The binder covers a patch of leucine-rich repeat-containing protein 45 from Araneoidea that takes in an exposed strand edge, the helix beside it and the loops at either end. It is a minibinder of 80 residues. All structures and binding effects described here are computed, and none has been measured.

Target sequence: MESFRFLYLEACENLKLEPCEKILSRIEDAGHTTSLTLLGAQLTDETCKAFGQALIKDVHIKELDCSNCMLSDEGLANILSGLEKNKFLLSLNLKGNNIRTSGTEVLGKFLRHNNHLQK

Starting binder sequence: NSSSRNEDLLKVSIDPSAFEEPGAFSFLDDVFEIENPDEQAFVLEKLLEIVKEVESTNKKMRKEAKEARKRIEKRLRELS

Folding the sequences together gives this model.
Amino acid sequence: MESFRFLYLEACENLKLEPCEKILSRIEDAGHTTSLTLLGAQLTDETCKAFGQALIKDVHIKELDCSNCMLSDEGLANILSGLEKNKFLLSLNLKGNNIRTSGTEVLGKFLRHNNHLQK
Amino acid sequence: NSSSRNEDLLKVSIDPSAFEEPGAFSFLDDVFEIENPDEQAFVLEKLLEIVKEVESTNKKMRKEAKEARKRIEKRLRELS
Repeated sequence: MESFRFLYLEACENLKLEPCEKILSRIEDAGHTTSLTLLGAQLTDETCKAFGQALIKDVHIKELDCSNCMLSDEGLANILSGLEKNKFLLSLNLKGNNIRTSGTEVLGKFLRHNNHLQK
Repeated sequence: NSSSRNEDLLKVSIDPSAFEEPGAFSFLDDVFEIENPDEQAFVLEKLLEIVKEVESTNKKMRKEAKEARKRIEKRLRELS
């Protein structure tokens, strides 16, 4: 997970955003595992933009738990954009958030184009 | 062939509350366009559980959820 920490900090710097301390703590707690939970992080649309940009280059996360993070439809779109070409993620937990019809539409398009076969 | 397993597919967990507005099931058109039939079936089976819950608990959405359920069940039979 150390490589993902650098990706997240780089994304925050590029966007001129203060890194979310809870996300940094969750990355540290994950250590060498492939499971990242963001429980307790309030994922604002801007935080999701930075996190989503970090996901673009990530190849190690297999389980991403975004449950109970106050995630909106725009926040979800930002996260899913980072996962567009990802072939490694096996689990995405979005329960306990504020996702509505716009978010389900983005999710449907993501699922349509996400290829689970490795290349 | 049987090389595709459900454990290798992306599992997405989402609340039924995401489907409580008119038009909430329009994304089903994109799900039906998933090229891999095993992936399509996996997503449809998960979605079927959500649609049944909305149909039974939300009077406003019941008709739309019932139509979505019937479409999903028909497609799942075609994929089996």

The target's strand runs from Ser91 to Asn93, and a loop carrying Ile99 and Arg100 leads into the helix, Thr101 to Arg112. The binder lays its own short strand, residues 11 to 13, along the strand edge and sets its second helix against the target's helix. Residue numbers above 80 always belong to the target. Each variant is made from, and compared with, the parent sequence, meaning the best design up to that point.

## Variant 1: A24S

With A24S, predicted binding is weaker. Ala24, in the binder's second helix, only grazes the target's Thr101 and Thr104, and serine does the same. The hydroxyl finds no partner here, but the contacts offer no clear cause for the loss. Alanine stays.

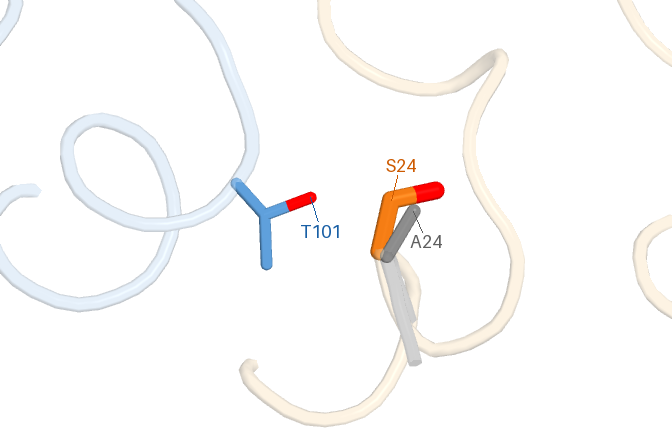
A24S near the target's Thr101, with the old side chain in gray, the new one in orange and the target in blue. In every panel, a dashed line is a polar contact in that particular model; only those that persist from model to model count as bonds in the text.

## Variant 2: I14Q

I14Q makes predicted binding much weaker. Ile14, in the loop just after the binder's strand, rests against the target's Ile99. With glutamine, the binder cannot be placed reliably. A polar amide is probably a poor substitute in this hydrophobic pairing, and isoleucine is kept.

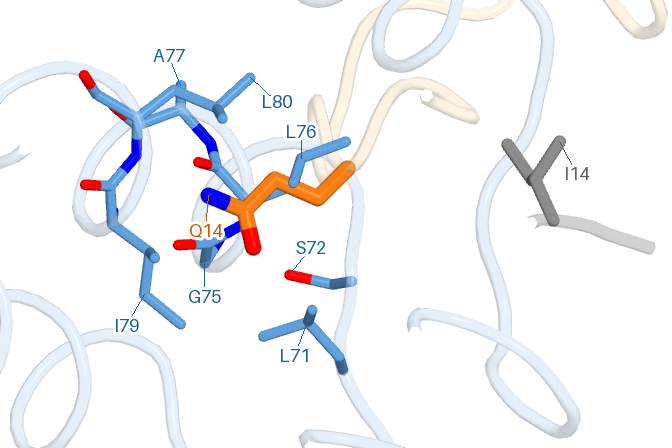
I14Q laid onto the parent's pose, with the target's Leu71, Leu76, Ile79 and Leu80 among the residues drawn.

## Variant 3: K11R

Predicted binding is stronger with K11R. Both lysine and arginine at this strand position make main-chain hydrogen bonds with the target's Leu90 and Leu92, so the contacts leave the gain unexplained. Arginine keeps the positive charge but spreads it over a flat guanidinium group, which may suit the site better. K11R enters the parent sequence.

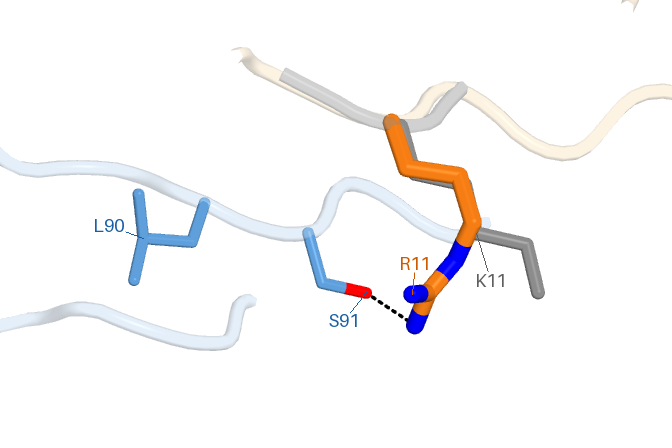
K11R beside the target's Leu90 and Ser91.

## Variant 4: V12Y

V12Y gives far weaker predicted binding. Val12 points from the binder's strand toward Leu107 of the target's helix. Tyrosine keeps that contact and reaches Leu111 too, while the binder's Leu10 loses His116. The ring is probably too bulky for the space between strand and helix, so the extra reach is no help. Valine remains.

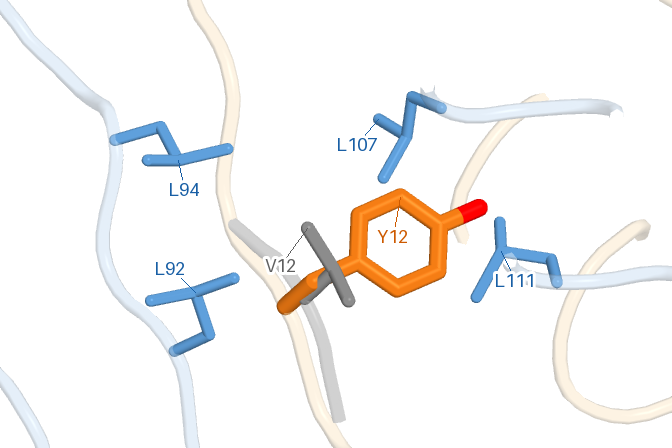
V12Y among the target's Leu92, Leu94, Leu107 and Leu111.

## Variant 5: A18V

For A18V, predicted binding is much weaker. Ala18, in the binder's first helix, sits against the target's Ile99, and the valine variant has no dependable binding pose. Since both side chains are hydrophobic, the likely trouble is shape: branched valine needs more room and fits less readily into a helix. Ala18 is retained.

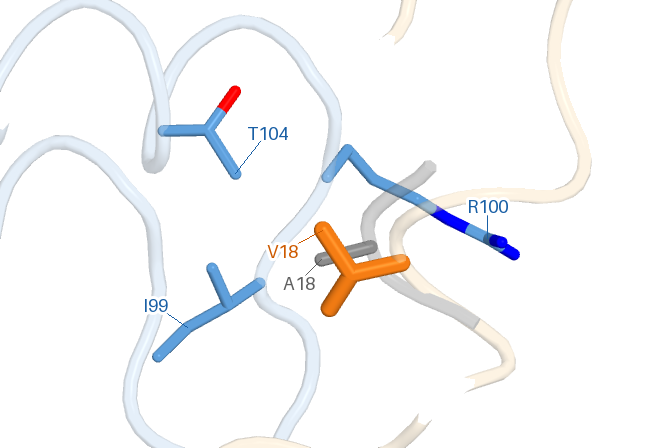
A18V next to the target's Ile99, Arg100 and Thr104.

## Variant 6: E39K

The charge reversal E39K weakens predicted binding. Glu39, in the binder's third helix, leans on the target's Leu117. Lysine instead hydrogen-bonds to the backbone of Leu111 and Asn114, and the binder's Leu10 parts from His116. The new bonds may not repay the lost packing, or a positive charge may be unwelcome here. The mutation is dropped.

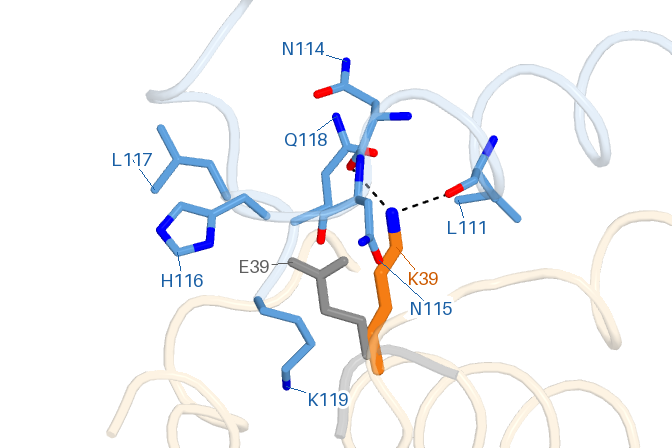
E39K by the target's Leu111 and the stretch from Asn114 to Lys119.

## Variant 7: E7H

Predicted binding comes out weaker for E7H. Glu7 lies in the binder's N-terminal loop, at the very fringe of the target's Leu90, and histidine is just as peripheral. The contacts do not account for the difference, and the parent is unchanged.

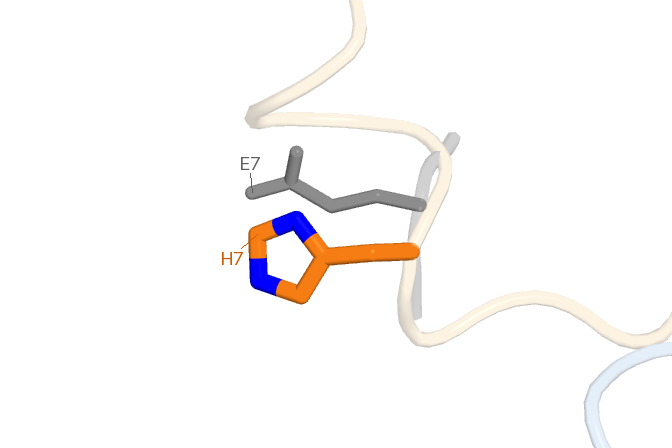
E7H, with no target residue near enough to draw.

## Variant 8: E7N

E7N leaves predicted binding far weaker. Like glutamate, asparagine hardly meets the target's Leu90. Both replacements remove a negative charge, which might matter over a distance or within the binder, but that does not say why asparagine costs so much. Glu7 stays.

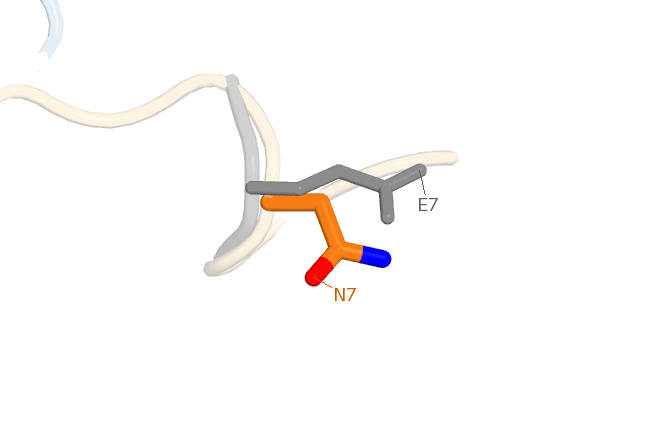
E7N, with no target residue in drawing range.

## Variant 9: E39Q

With E39Q, predicted binding is essentially unchanged. Glutamine rests on the target's Leu117 as glutamate does. The binder's Val43 gains Leu111, while Leu9 loses Leu117 and Leu10 loses His116. The negative charge thus seems dispensable, and losing His116 is unlikely by itself to explain the lysine result. The parent keeps Glu39.

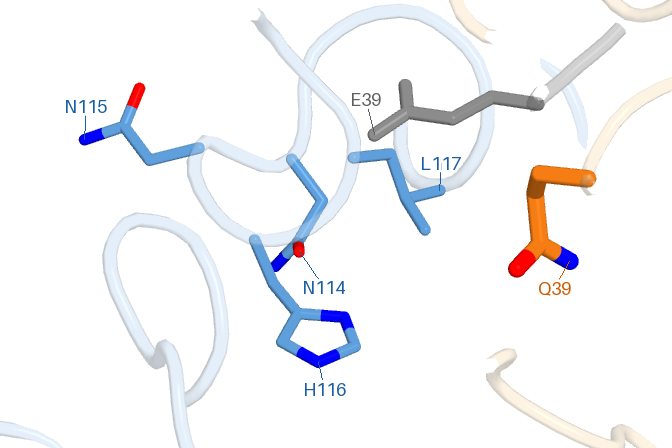
E39Q alongside the target's Asn114, Asn115, His116 and Leu117.

## Variant 10: I34W

Predicted binding is far weaker with I34W. Ile34, in the loop after the binder's second helix, nestles against the target's Leu111 and Arg112. Tryptophan leaves the position of the binder uncertain, plausibly because its large, rigid indole cannot fit where isoleucine does. It is not carried forward.

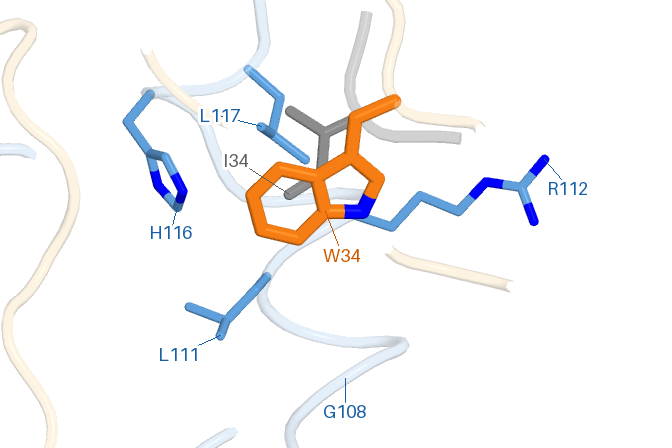
I34W near the target's Gly108, Leu111, Arg112, His116 and Leu117.

## Variant 11: L10Y

L10Y also yields much weaker predicted binding. Leu10, just before the binder's strand, is surrounded by the target's Leu89, Leu90, Ser91, Phe110 and His116. Tyrosine lies against His116, Leu117 and Gln118 instead; the binder's Leu9 loses Leu117 and Glu39 picks up Asn115. The ring appears unable to occupy leucine's largely hydrophobic pocket, and Leu10 is kept.

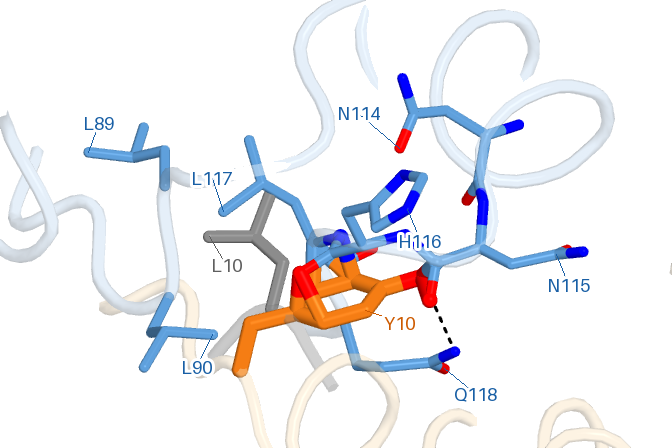
L10Y with the target's Leu89, Leu90 and Asn114 to Gln118.

## Variant 12: E33K

On making E33K, predicted binding is weaker. Glu33, in the binder's second helix, lies against the target's Arg112. Lysine holds that contact but brings a positive charge close to the arginine. Repulsion may contribute in this parent, though glutamate has no salt bridge to lose. Glu33 remains.

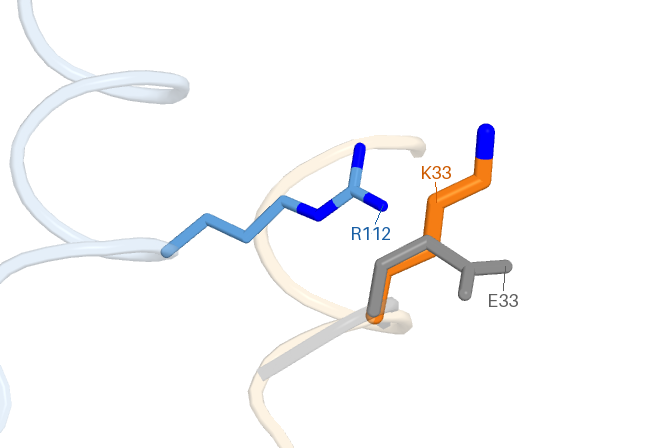
E33K beside the target's Arg112.

## Variant 13: F27M

F27M makes predicted binding stronger. Phe27, in the binder's second helix, covers the target's Thr104 and Gly108, and so does methionine. Elsewhere, the binder's Ala24 gains a backbone hydrogen bond to Thr104, and Asn36 meets Gln118. A slimmer, more flexible side chain may let the helices settle together better. The parent sequence now carries K11R/F27M.

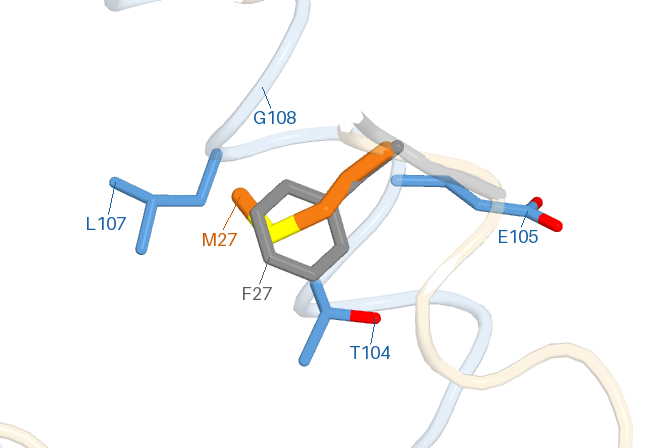
F27M against the target's Thr104, Glu105, Leu107 and Gly108.

## Variant 14: S13T

Predicted binding is about the same with S13T. Threonine preserves serine's main-chain hydrogen bonds to the target's Leu92 and Leu94 and its contact with Asn93 and Lys95, though the binder's Asn36 leaves Gln118. The strand seems to accept the extra methyl without profiting from it, so Ser13 stays.

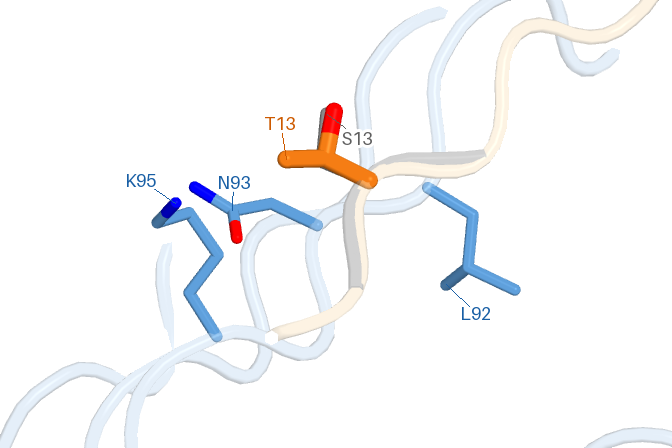
S13T next to the target's Leu92, Asn93 and Lys95.

## Variant 15: A24S

In the K11R/F27M parent, A24S leaves predicted binding much as it was. Serine keeps alanine's backbone hydrogen bond to the target's Thr104 and adds a hydrogen bond to Thr101. Having a partner for the hydroxyl may offset the cost seen in the starting design. With no net gain, alanine is retained.

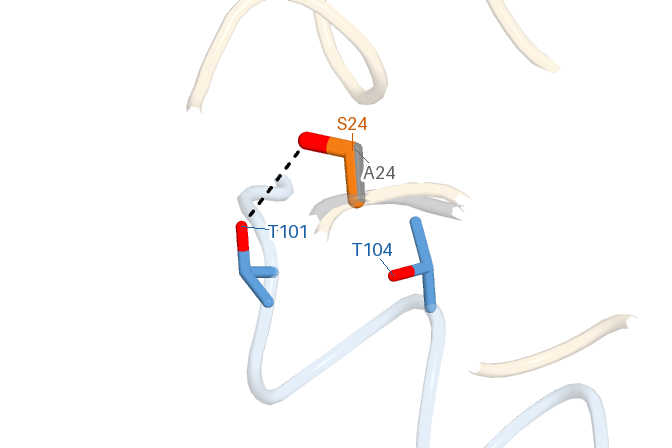
A24S by the target's Thr101 and Thr104.

## Variant 16: E33K

Made again in the current parent, E33K has no appreciable effect on predicted binding. Lysine still replaces glutamate against the target's Arg112, with like charges close together, and the binder's Asn36 loses Gln118. Any repulsion therefore seems to depend on context, although the contacts do not show why Met27 should change matters. The parent stands.

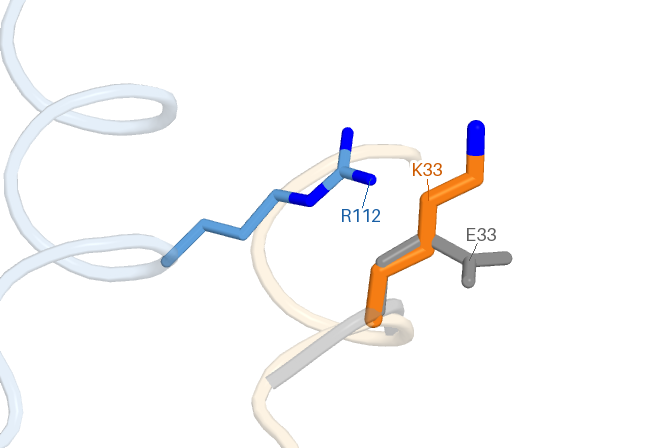
E33K with the target's Arg112.

## Variant 17: R11M

R11M results in weaker predicted binding. The main-chain bonds to the target's Leu90 and Leu92 survive, while the binder's Glu39 gains Asn115 and Asn36 loses Gln118. Arginine has now outperformed both lysine and methionine, which suggests that the guanidinium contributes, though no direct partner for it is evident. Arg11 is kept.

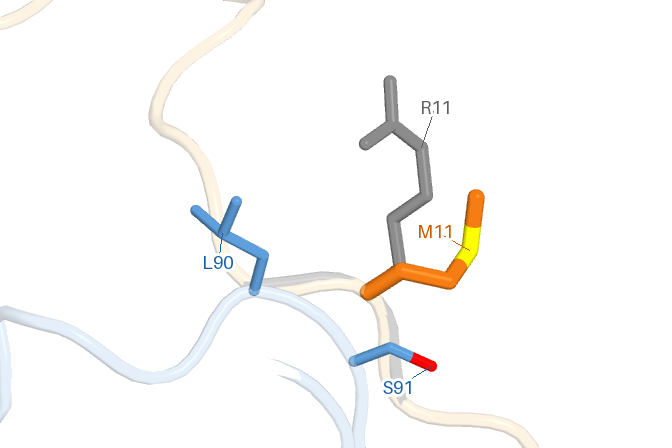
R11M beside the target's Leu90 and Ser91.

## Variant 18: S13E

For S13E, predicted binding holds roughly level. Glutamate keeps the strand pairing with the target's Leu92 and Leu94, still touches Asn93 and Lys95, and adds a hydrogen bond to Asn93; the binder's Asn36 again loses Gln118. As with threonine, the backbone probably does most of the work. Serine remains.

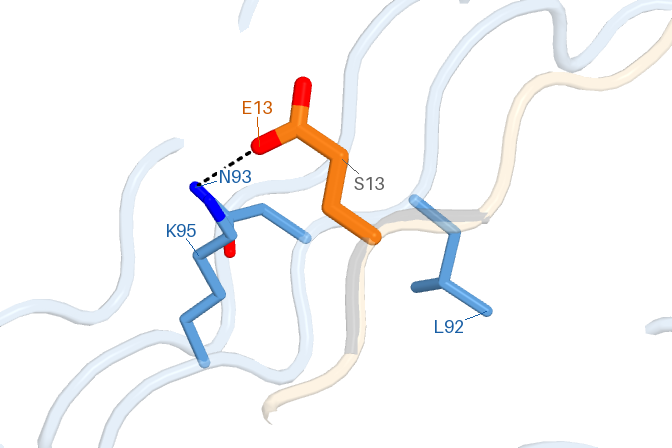
S13E near the target's Leu92, Asn93 and Lys95.

## Variant 19: D15G

Predicted binding is weaker with D15G. Asp15, in the loop after the binder's strand, lies along the target's Lys95 and hydrogen-bonds to the backbone of Gly96. Glycine loses that bond and only brushes Lys95. Elsewhere, the binder's Met27 gains Leu107, Glu39 gains Asn115 and Asn36 loses Gln118. Removing the side chain probably unfastens the loop and makes it more flexible. Asp15 stays.

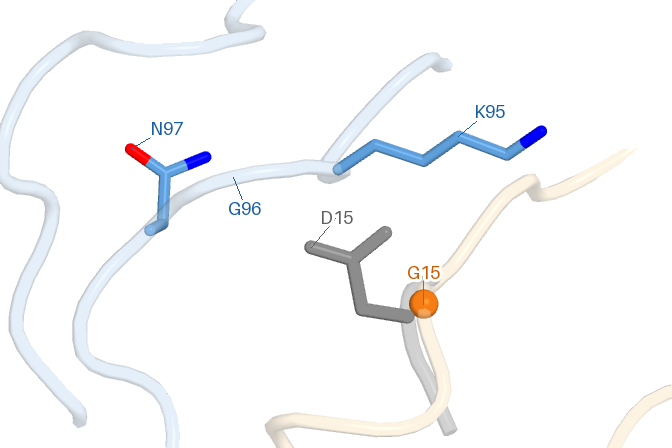
D15G by the target's Lys95, Gly96 and Asn97.

## The resulting design

The best design overall is K11R/F27M. Its predicted binding is much stronger than that of the starting sequence, and its interface is modelled with confidence.

Final binder sequence: NSSSRNEDLLRVSIDPSAFEEPGAFSMLDDVFEIENPDEQAFVLEKLLEIVKEVESTNKKMRKEAKEARKRIEKRLRELS

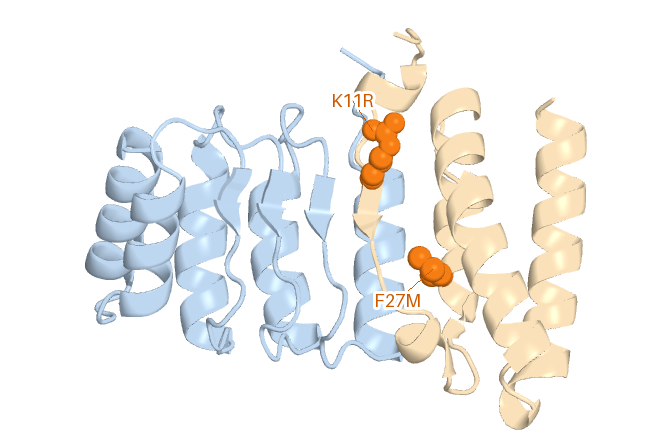
The whole final complex, with the target in pale blue, the binder in pale orange and the side chains that differ from the start as orange spheres.

## What this target wants

The predictions favor a binder that pairs its backbone with the target's Leu90, Leu92 and Leu94 and surrounds that strand with closely fitted hydrophobic side chains. These are Leu10 in the pocket by Leu89 and Phe110, Val12 against Leu94 and Leu107, Ile14 and Ala18 on Ile99, and Ile34 on Leu111 and Arg112. Over Thr104 and Gly108, methionine is preferred to phenylalanine at binder position 27.

Among the polar positions, the predictions favor Arg11, Asp15 and, for reasons the contacts leave open, Glu7. Salt bridges from the binder's Glu21 to Arg100 and Asp30 to Arg112 appear in both the starting and final models, but no mutation tests them. Position 13 accepts serine, threonine or glutamate, and position 39 accepts glutamine. Ser24 and Lys33 are tolerated only in the parent that carries Met27.

The changes to avoid, by these predictions, are aromatic rings at binder positions 10, 12 and 34, extra bulk at 18, a polar side chain at 14, glycine at 15 and lysine at 39. An added hydrogen bond or a longer reach is not enough by itself; this surface appears to favor side chains that fit the space available.